# Side-chain substitutions in a minibinder against phospholipase D

The target is phospholipase D, an enzyme that hydrolyses phosphodiester bonds, and the sequence used may represent a single domain. The binding site covers part of a β-sheet together with the helices and loops beside it.

Target sequence: MPTERLAAHGTVRGVFFSLGTTPSHDPQLDCAKAIIDLFNAARKTAHVAIFTLTERRIVDAMIAARKRGVTVAVVTDAEQSQSPENPVQKQLIEKLRQAGVAVHVAVKQTALMHNKVGIFDGKTVCTGSFNWTNAAEKHNDENLLVVDGTQVAAAYEKFVFQRILTRETLVPPG

Starting design, a minibinder of 64 residues: DPNFDRLISTARELVRIALETDDPKVAELAKKTARELIEKEVKKHKFTKEQLADIETFYDIAKQ

Backbone model:
């Protein structure tokens, strides 16, 4: 079937959840830690498409990866990044840029760049409902899926990261 | 910085062509052109750390 040959294959490494409360030490119930672990393990690249980015621990892990020589590049939503109601995201974008992390801010006029995706070393993807925020970690019901596979990673690279980066209007830095 | 703006605009266009074409010869030519342009302009101009990070995103894509 043509649809079977279009499917991007991968293996689920793990599933993680937020249950509307502060995470226990159970790793399956700590989505932010799962993402932090992916950045800590990254060796070459980390490409991110993220709607809301306000969780400082994840930003610290992104910066640490960059300091190890990992190329970290982010596409994020312009309304979230520039909203006066979300000054934390703007501040963290500045912190990322000062550390040498590329942050590309995409404009979606009357729509949202609503992805919550990390692509690591061209072979591992994290995705799900989990915005990279304190609310997603401690207050919301969320899911996060981690999938290994060069085919699934290539699909997210093409249809998410590179598509947004090359097709949307990008806000100049500064 | 008009040197940075022109480089980013051109590199982004070349990467977009490579992403969207059905012809693998065209895709590879666009990526090669992007890599060579970036290498030349980075040697020719002084870009800030933030500018170099943005340029590196397109260079890494062109290397894929």

The binder begins with two helices at the interface. Helix 3 lies across target strand residues T71, A73, A102 and H104 and reaches F161, Q162 and L165 on an adjoining target helix. Helix 1 follows that same target helix, from K158 to R167, and meets the loop after it.

All structures and effects on binding described here come from computational prediction, not from laboratory measurement. Each round alters the working design, meaning the best design so far, and is judged against it. Substituted positions always belong to the binder.

Round 1. The first substitution is D to E at position 60 in helix 3, where the aspartate hydrogen-bonds to target T71. Predicted affinity is essentially unchanged, and D60 stays. The longer glutamate hydrogen-bonds to target H47 while resting against T71, so it probably trades one polar contact for another of similar worth.

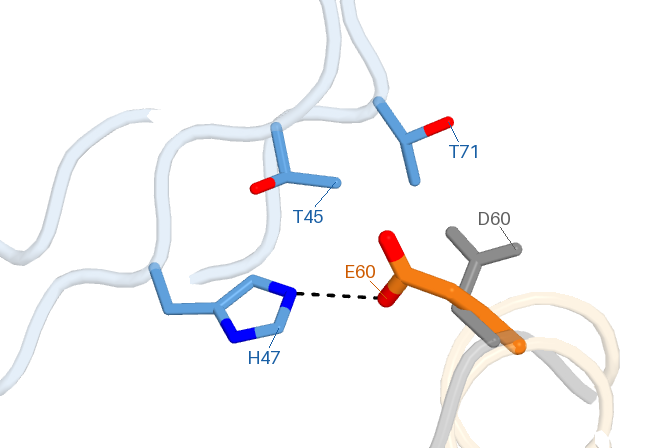
D to E at position 60 beside target T45, H47 and T71, with the old side chain gray, the new one orange and target residues blue. Here and below, any dashes link polar atoms that lie close in one sampled model; the text counts only contacts that most of the models share.

Round 2. In helix 3, K to R at position 49 replaces a lysine that only grazes target Q98 and G100. Computed binding holds level, so the lysine remains. Arginine forms a hydrogen bond to the backbone of target Q98, which may add little at an edge where water competes for it.

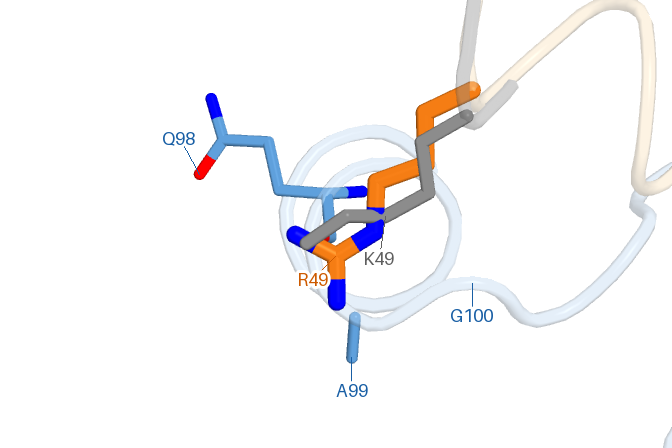
K to R at position 49, near target Q98, A99 and G100.

Round 3. Binder E56, in helix 3, forms a salt bridge with target R66 and both touches and hydrogen-bonds to target T71. With E to T at position 56, predicted affinity stays about the same, and the working design is retained. Threonine finds no lasting partner. Elsewhere, binder F58 gains contact with target H104 while some other packing is lost. The glutamate's interactions appear dispensable here.

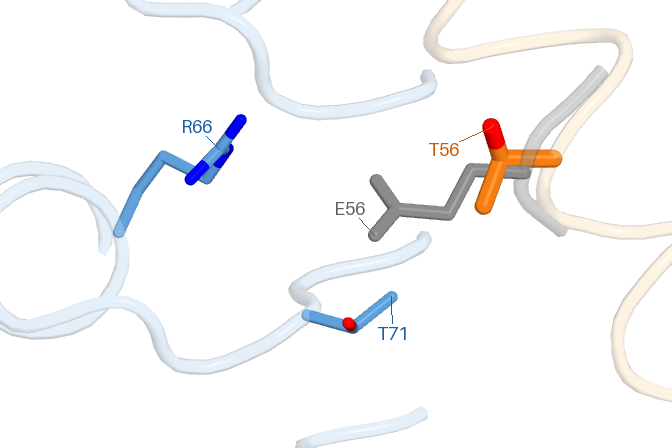
E to T at position 56, with target R66 and T71.

Round 4. This round combines E to Q at position 56 with I to K at position 61. The glutamate engages target R66 and T71, and the isoleucine, also in helix 3, lies against target Q162. Computed binding goes down sharply, and the pair is discarded. No reliable bound arrangement emerges. Since position 56 tolerates losing its charge in round 3, the lysine is the likelier cause, though it is not tested alone.

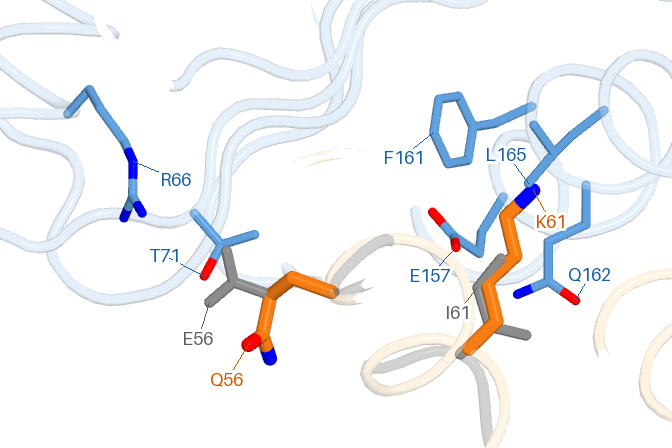
I to K at position 61 and E to Q at position 56, laid onto the earlier design's pose near target R66, T71, Q162 and L165.

Round 5. F to L at position 58 replaces an aromatic ring in helix 3 that rests on target L165. Predicted affinity decreases, and F58 is kept. Leucine still reaches L165, but binder R12 loses its hydrogen bond to the backbone of target T166. The larger ring may fill this space better and steady the neighbouring helix.

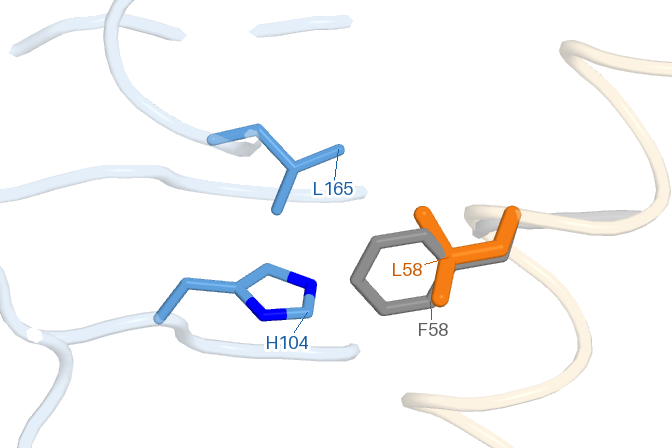
F to L at position 58, beside target H104 and L165.

Round 6. Binder R12, in helix 1, hydrogen-bonds to the backbone of target L165, T166 and E168 and leans on T166 and L170. The substitution is R to K at position 12. Predicted affinity increases, and K12 enters the working design. Lysine keeps only the contact with T166 and the bond to E168, so the contacts do not explain the gain. Its smaller charged tip may fit the loop more easily.

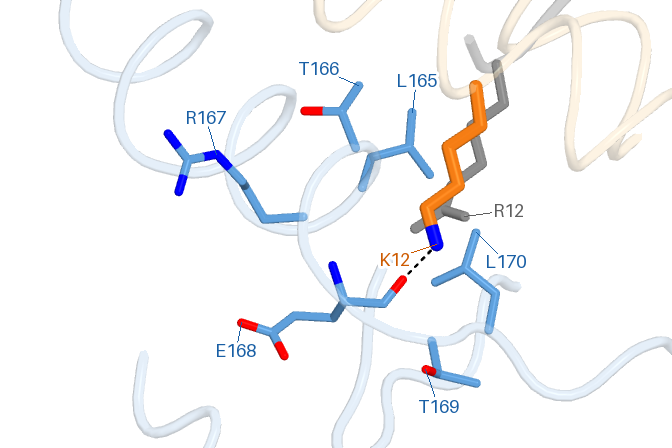
R to K at position 12, along target residues L165 to L170.

Round 7. D to E at position 54 lengthens a helix 3 side chain that touches target H104 and P173. There is no appreciable change in computed binding, and D54 stays. Glutamate preserves both contacts and adds a salt bridge to target R97, whose benefit is perhaps offset by the cost of ordering a more flexible side chain.

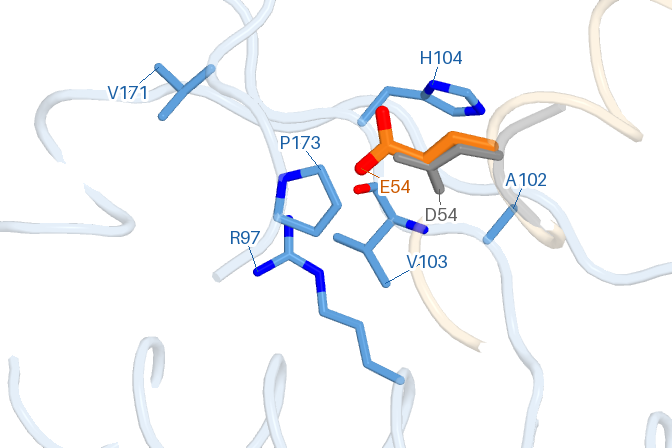
D to E at position 54, with target R97, H104 and P173.

Round 8. Helix 1 receives F to M at position 4 and L to N at position 19. The phenylalanine sits against target P173, and the leucine against target K158 and Q162. A large decrease in predicted affinity follows, and neither is adopted. The binder can no longer be placed with confidence. Loss of nonpolar packing at either position could be responsible.

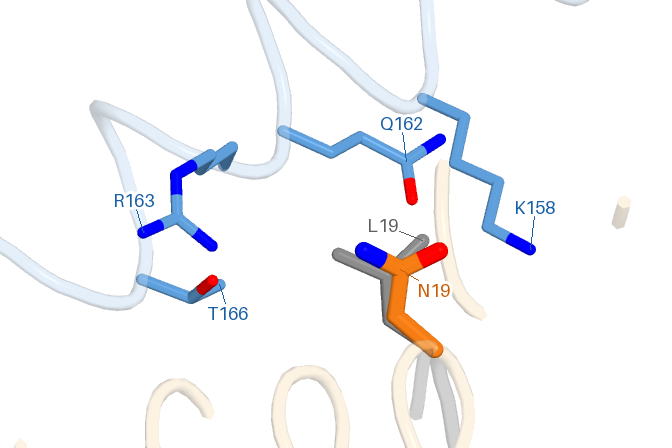
L to N at position 19, among target K158, Q162, R163 and T166.

Round 9. L to M at position 19 is paired with I to H at position 61. Both original residues touch target Q162, and the leucine also meets target K158. Computed binding goes down steeply, leaving the working design as it is. The modelled complex is too uncertain to assign contacts. As in round 4, a polar residue at position 61 is a plausible cause, but methionine may contribute.

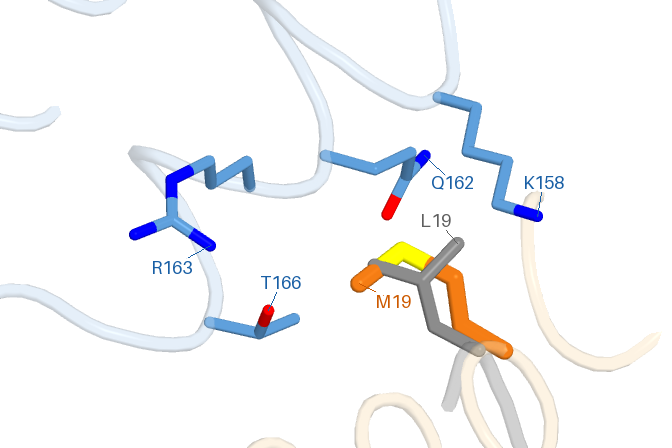
L to M at position 19, among target K158, Q162, R163 and T166.

Round 10. K to I at position 12 replaces the lysine that touches target T166 and bonds to the backbone of target E168. Predicted affinity decreases, so K12 stays. Isoleucine still meets T166, but its side chain cannot donate a hydrogen bond, which suggests that the bond or the positive charge matters here.

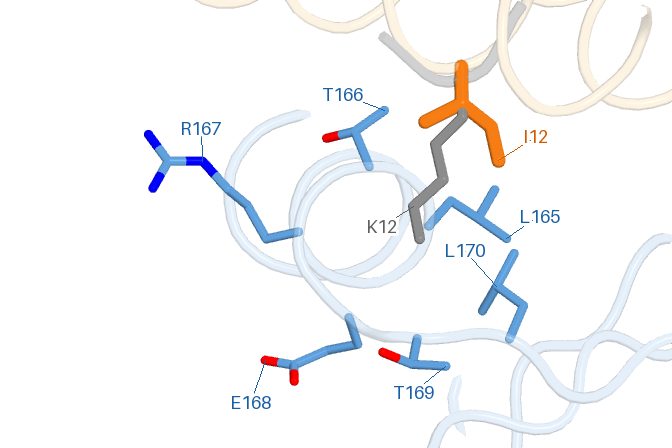
K to I at position 12, along target residues L165 to L170.

Round 11. D to E at position 60 recurs, now in the design carrying K12, where the aspartate only brushes target T71. Computed binding is about level, and the substitution is not taken up. Glutamate lies more fully against T71, apparently to little effect while the side chain remains acidic.

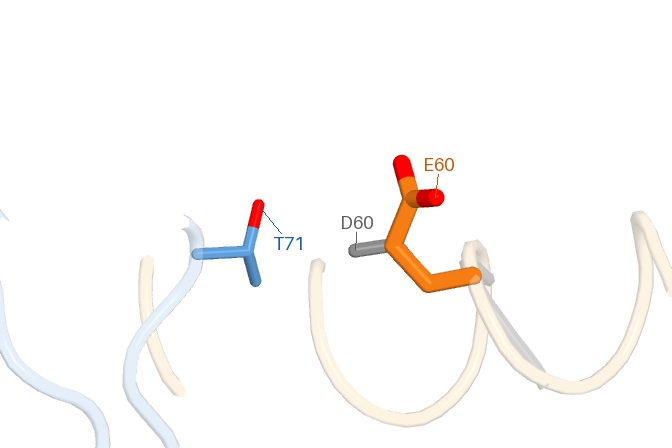
D to E at position 60, next to target T71.

Round 12. The substitutions are F to N at position 4 and Q to N at position 51. The phenylalanine rests on target P173, which the helix 3 glutamine scarcely reaches. Predicted affinity decreases greatly, and both are dropped. No dependable binding geometry is found. Rounds 8 and 12 both remove F4, hinting that its ring supports the proline contact or the binder's fold, although neither isolates it.

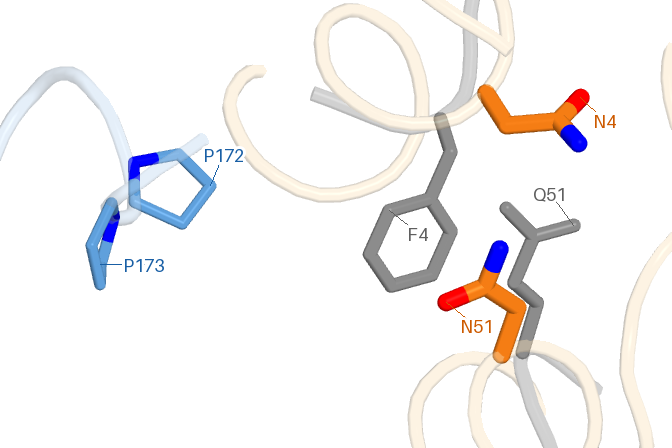
F to N at position 4 and Q to N at position 51, near target P172 and P173.

Round 13. V to A at position 15 and I to V at position 61 shorten side chains that contact target T166 and Q162, respectively. Computed binding goes up, and both join the working design. Alanine now hardly reaches T166, while valine stays against Q162. Binder A53 and Q64 gain packing against target G100 and E157, respectively. Less bulk may let the helices settle closer, but the credit cannot be assigned to either substitution.

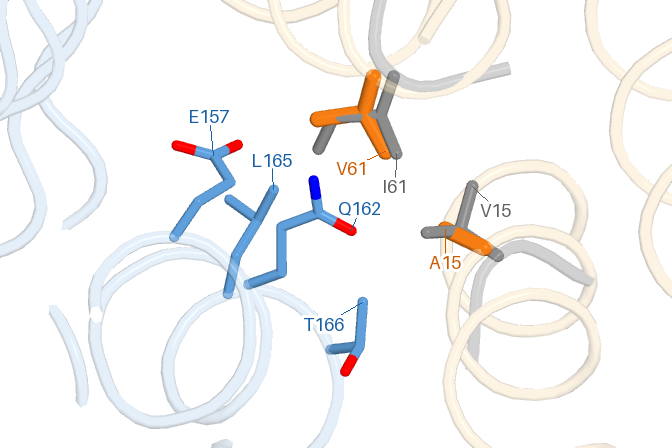
I to V at position 61 and V to A at position 15, with target E157, Q162, L165 and T166.

Round 14. R to H at position 16 replaces a helix 1 arginine that lies on target T166, close to the like charge of target R167. The result is a decrease in predicted affinity, and R16 remains. Histidine contacts R167 instead, and binder K12 gains a hydrogen bond to the T166 backbone. Arginine's packing on T166 seems to outweigh any repulsion.

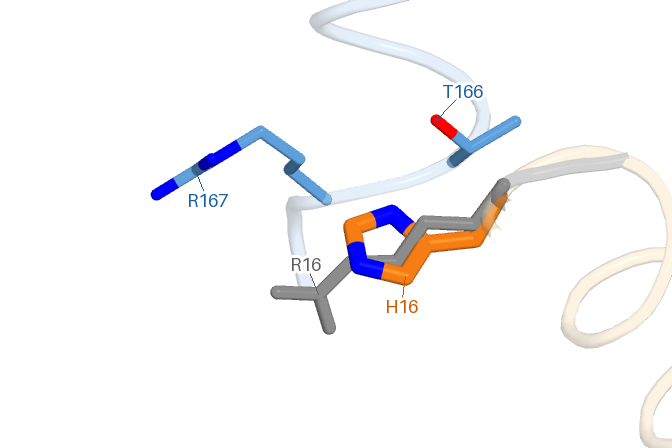
R to H at position 16, beside target T166 and R167.

Round 15. V to S at position 61 alters only the residue lying against target Q162. Computed binding goes down markedly, and valine is kept. The variant has no trustworthy placement on the target. Serine is both smaller and more polar, and together with rounds 4 and 9 the result suggests that this position needs an aliphatic side chain.

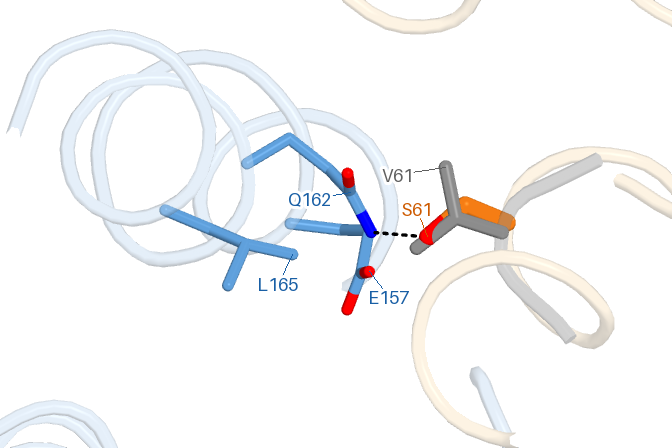
V to S at position 61, with target E157, Q162 and L165.

Round 16. K to R at position 12 accompanies D to Q at position 54. The lysine engages target T166 and E168, and the aspartate touches target H104. Predicted affinity decreases, and the pair is set aside. Arginine recovers its backbone hydrogen bonds, while glutamine bonds to the backbone of target V103 and touches H104 and P173. These richer contacts do not explain the loss, which agrees with round 6 but may also involve the glutamine.

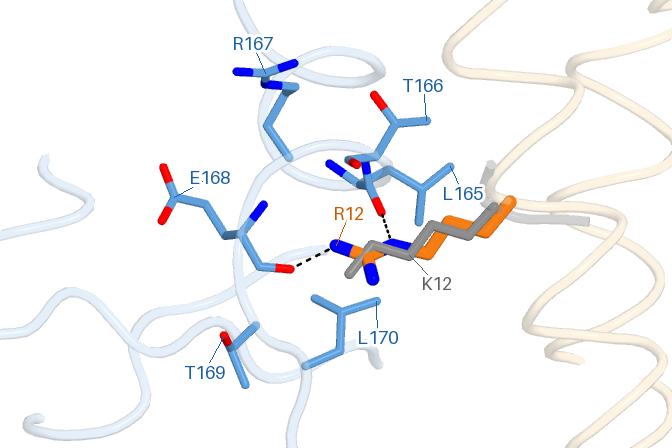
K to R at position 12, along target residues L165 to L170.

Round 17. Here L to V at position 19 is made with D to E at position 54. The leucine spans target K158 and Q162, and the aspartate meets target H104. Computed binding goes down, so neither is carried forward. Valine loses K158, glutamate adds target P173, and binder A53 loses target G100. Because the glutamate is neutral in round 7, valine's shorter reach is the more probable cause.

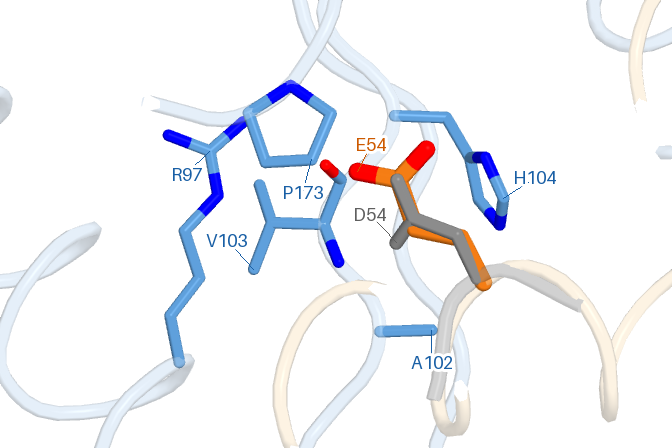
D to E at position 54, near target R97, H104 and P173.

Round 18. D to N at position 60 and V to T at position 61 change neighbouring residues. The aspartate touches and hydrogen-bonds to target T71, and the valine contacts target Q162. Predicted affinity decreases severely, and the working design stands. The bound position is too uncertain to interpret. Threonine resembles valine in shape but carries a hydroxyl, again pointing to polarity at position 61, though asparagine cannot be excluded.

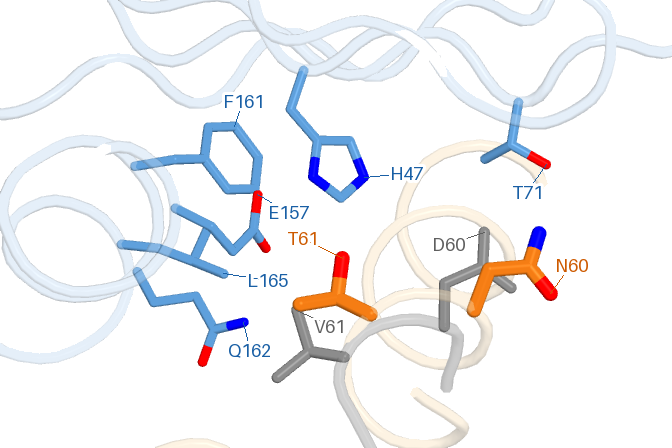
V to T at position 61 and D to N at position 60, laid onto the earlier design's pose near target H47, T71, F161 and Q162.

Round 19. D to V at position 60 replaces the aspartate that rests on and hydrogen-bonds to target T71. Computed binding goes up, and V60 enters the working design. Valine lies against T71 without that bond, and binder Q64 loses its hydrogen bond to target E157. A nonpolar group probably suits this strand surface because it costs less to remove from water than a carboxylate.

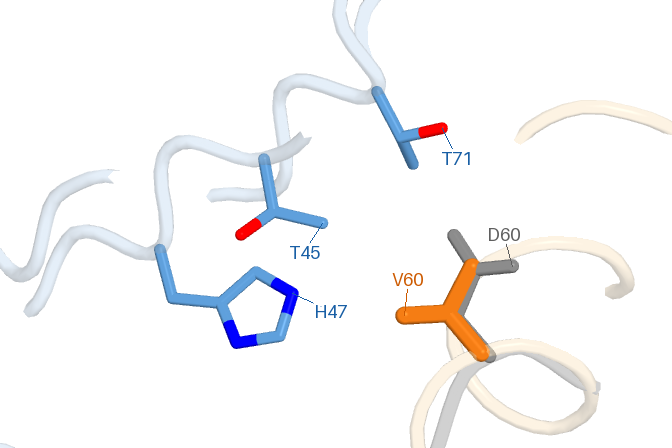
D to V at position 60, beside target T45, H47 and T71.

The best design overall is that of round 19. It carries K12, A15, V60 and V61, and its predicted affinity is far higher than that of the starting design, with a confidently modelled interface.

Final sequence: DPNFDRLISTAKELARIALETDDPKVAELAKKTARELIEKEVKKHKFTKEQLADIETFYVVAKQ

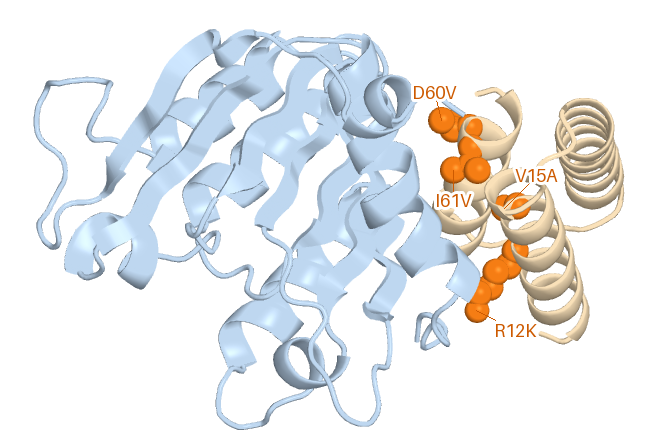
The final complex, with the target pale blue, the binder pale orange and side chains that differ from the start as orange spheres.

Along binder helix 3, the predictions favor nonpolar packing: valine at position 60 against target T71, a compact aliphatic residue at position 61 against target Q162, and phenylalanine over leucine at position 58 against target L165. Binder A53 and T57 also cover the sheet, around target A102 and H104, but are never varied. On helix 1, they favor lysine at position 12 for the backbone of target E168, and arginine over histidine at position 16 for target T166. Support for binder F4, A15 and L19 comes only from paired substitutions, and the salt bridge from binder E20 to target R167 is untested.

The clearest thing to avoid is a polar or charged residue at position 61, and replacing binder F4 or L19 also appears risky. New hydrogen bonds or salt bridges from positions 49, 54 and 60 bring no predicted gain. On this target, the predictions favor closely fitted nonpolar side chains and a well-placed lysine over additional polar contacts.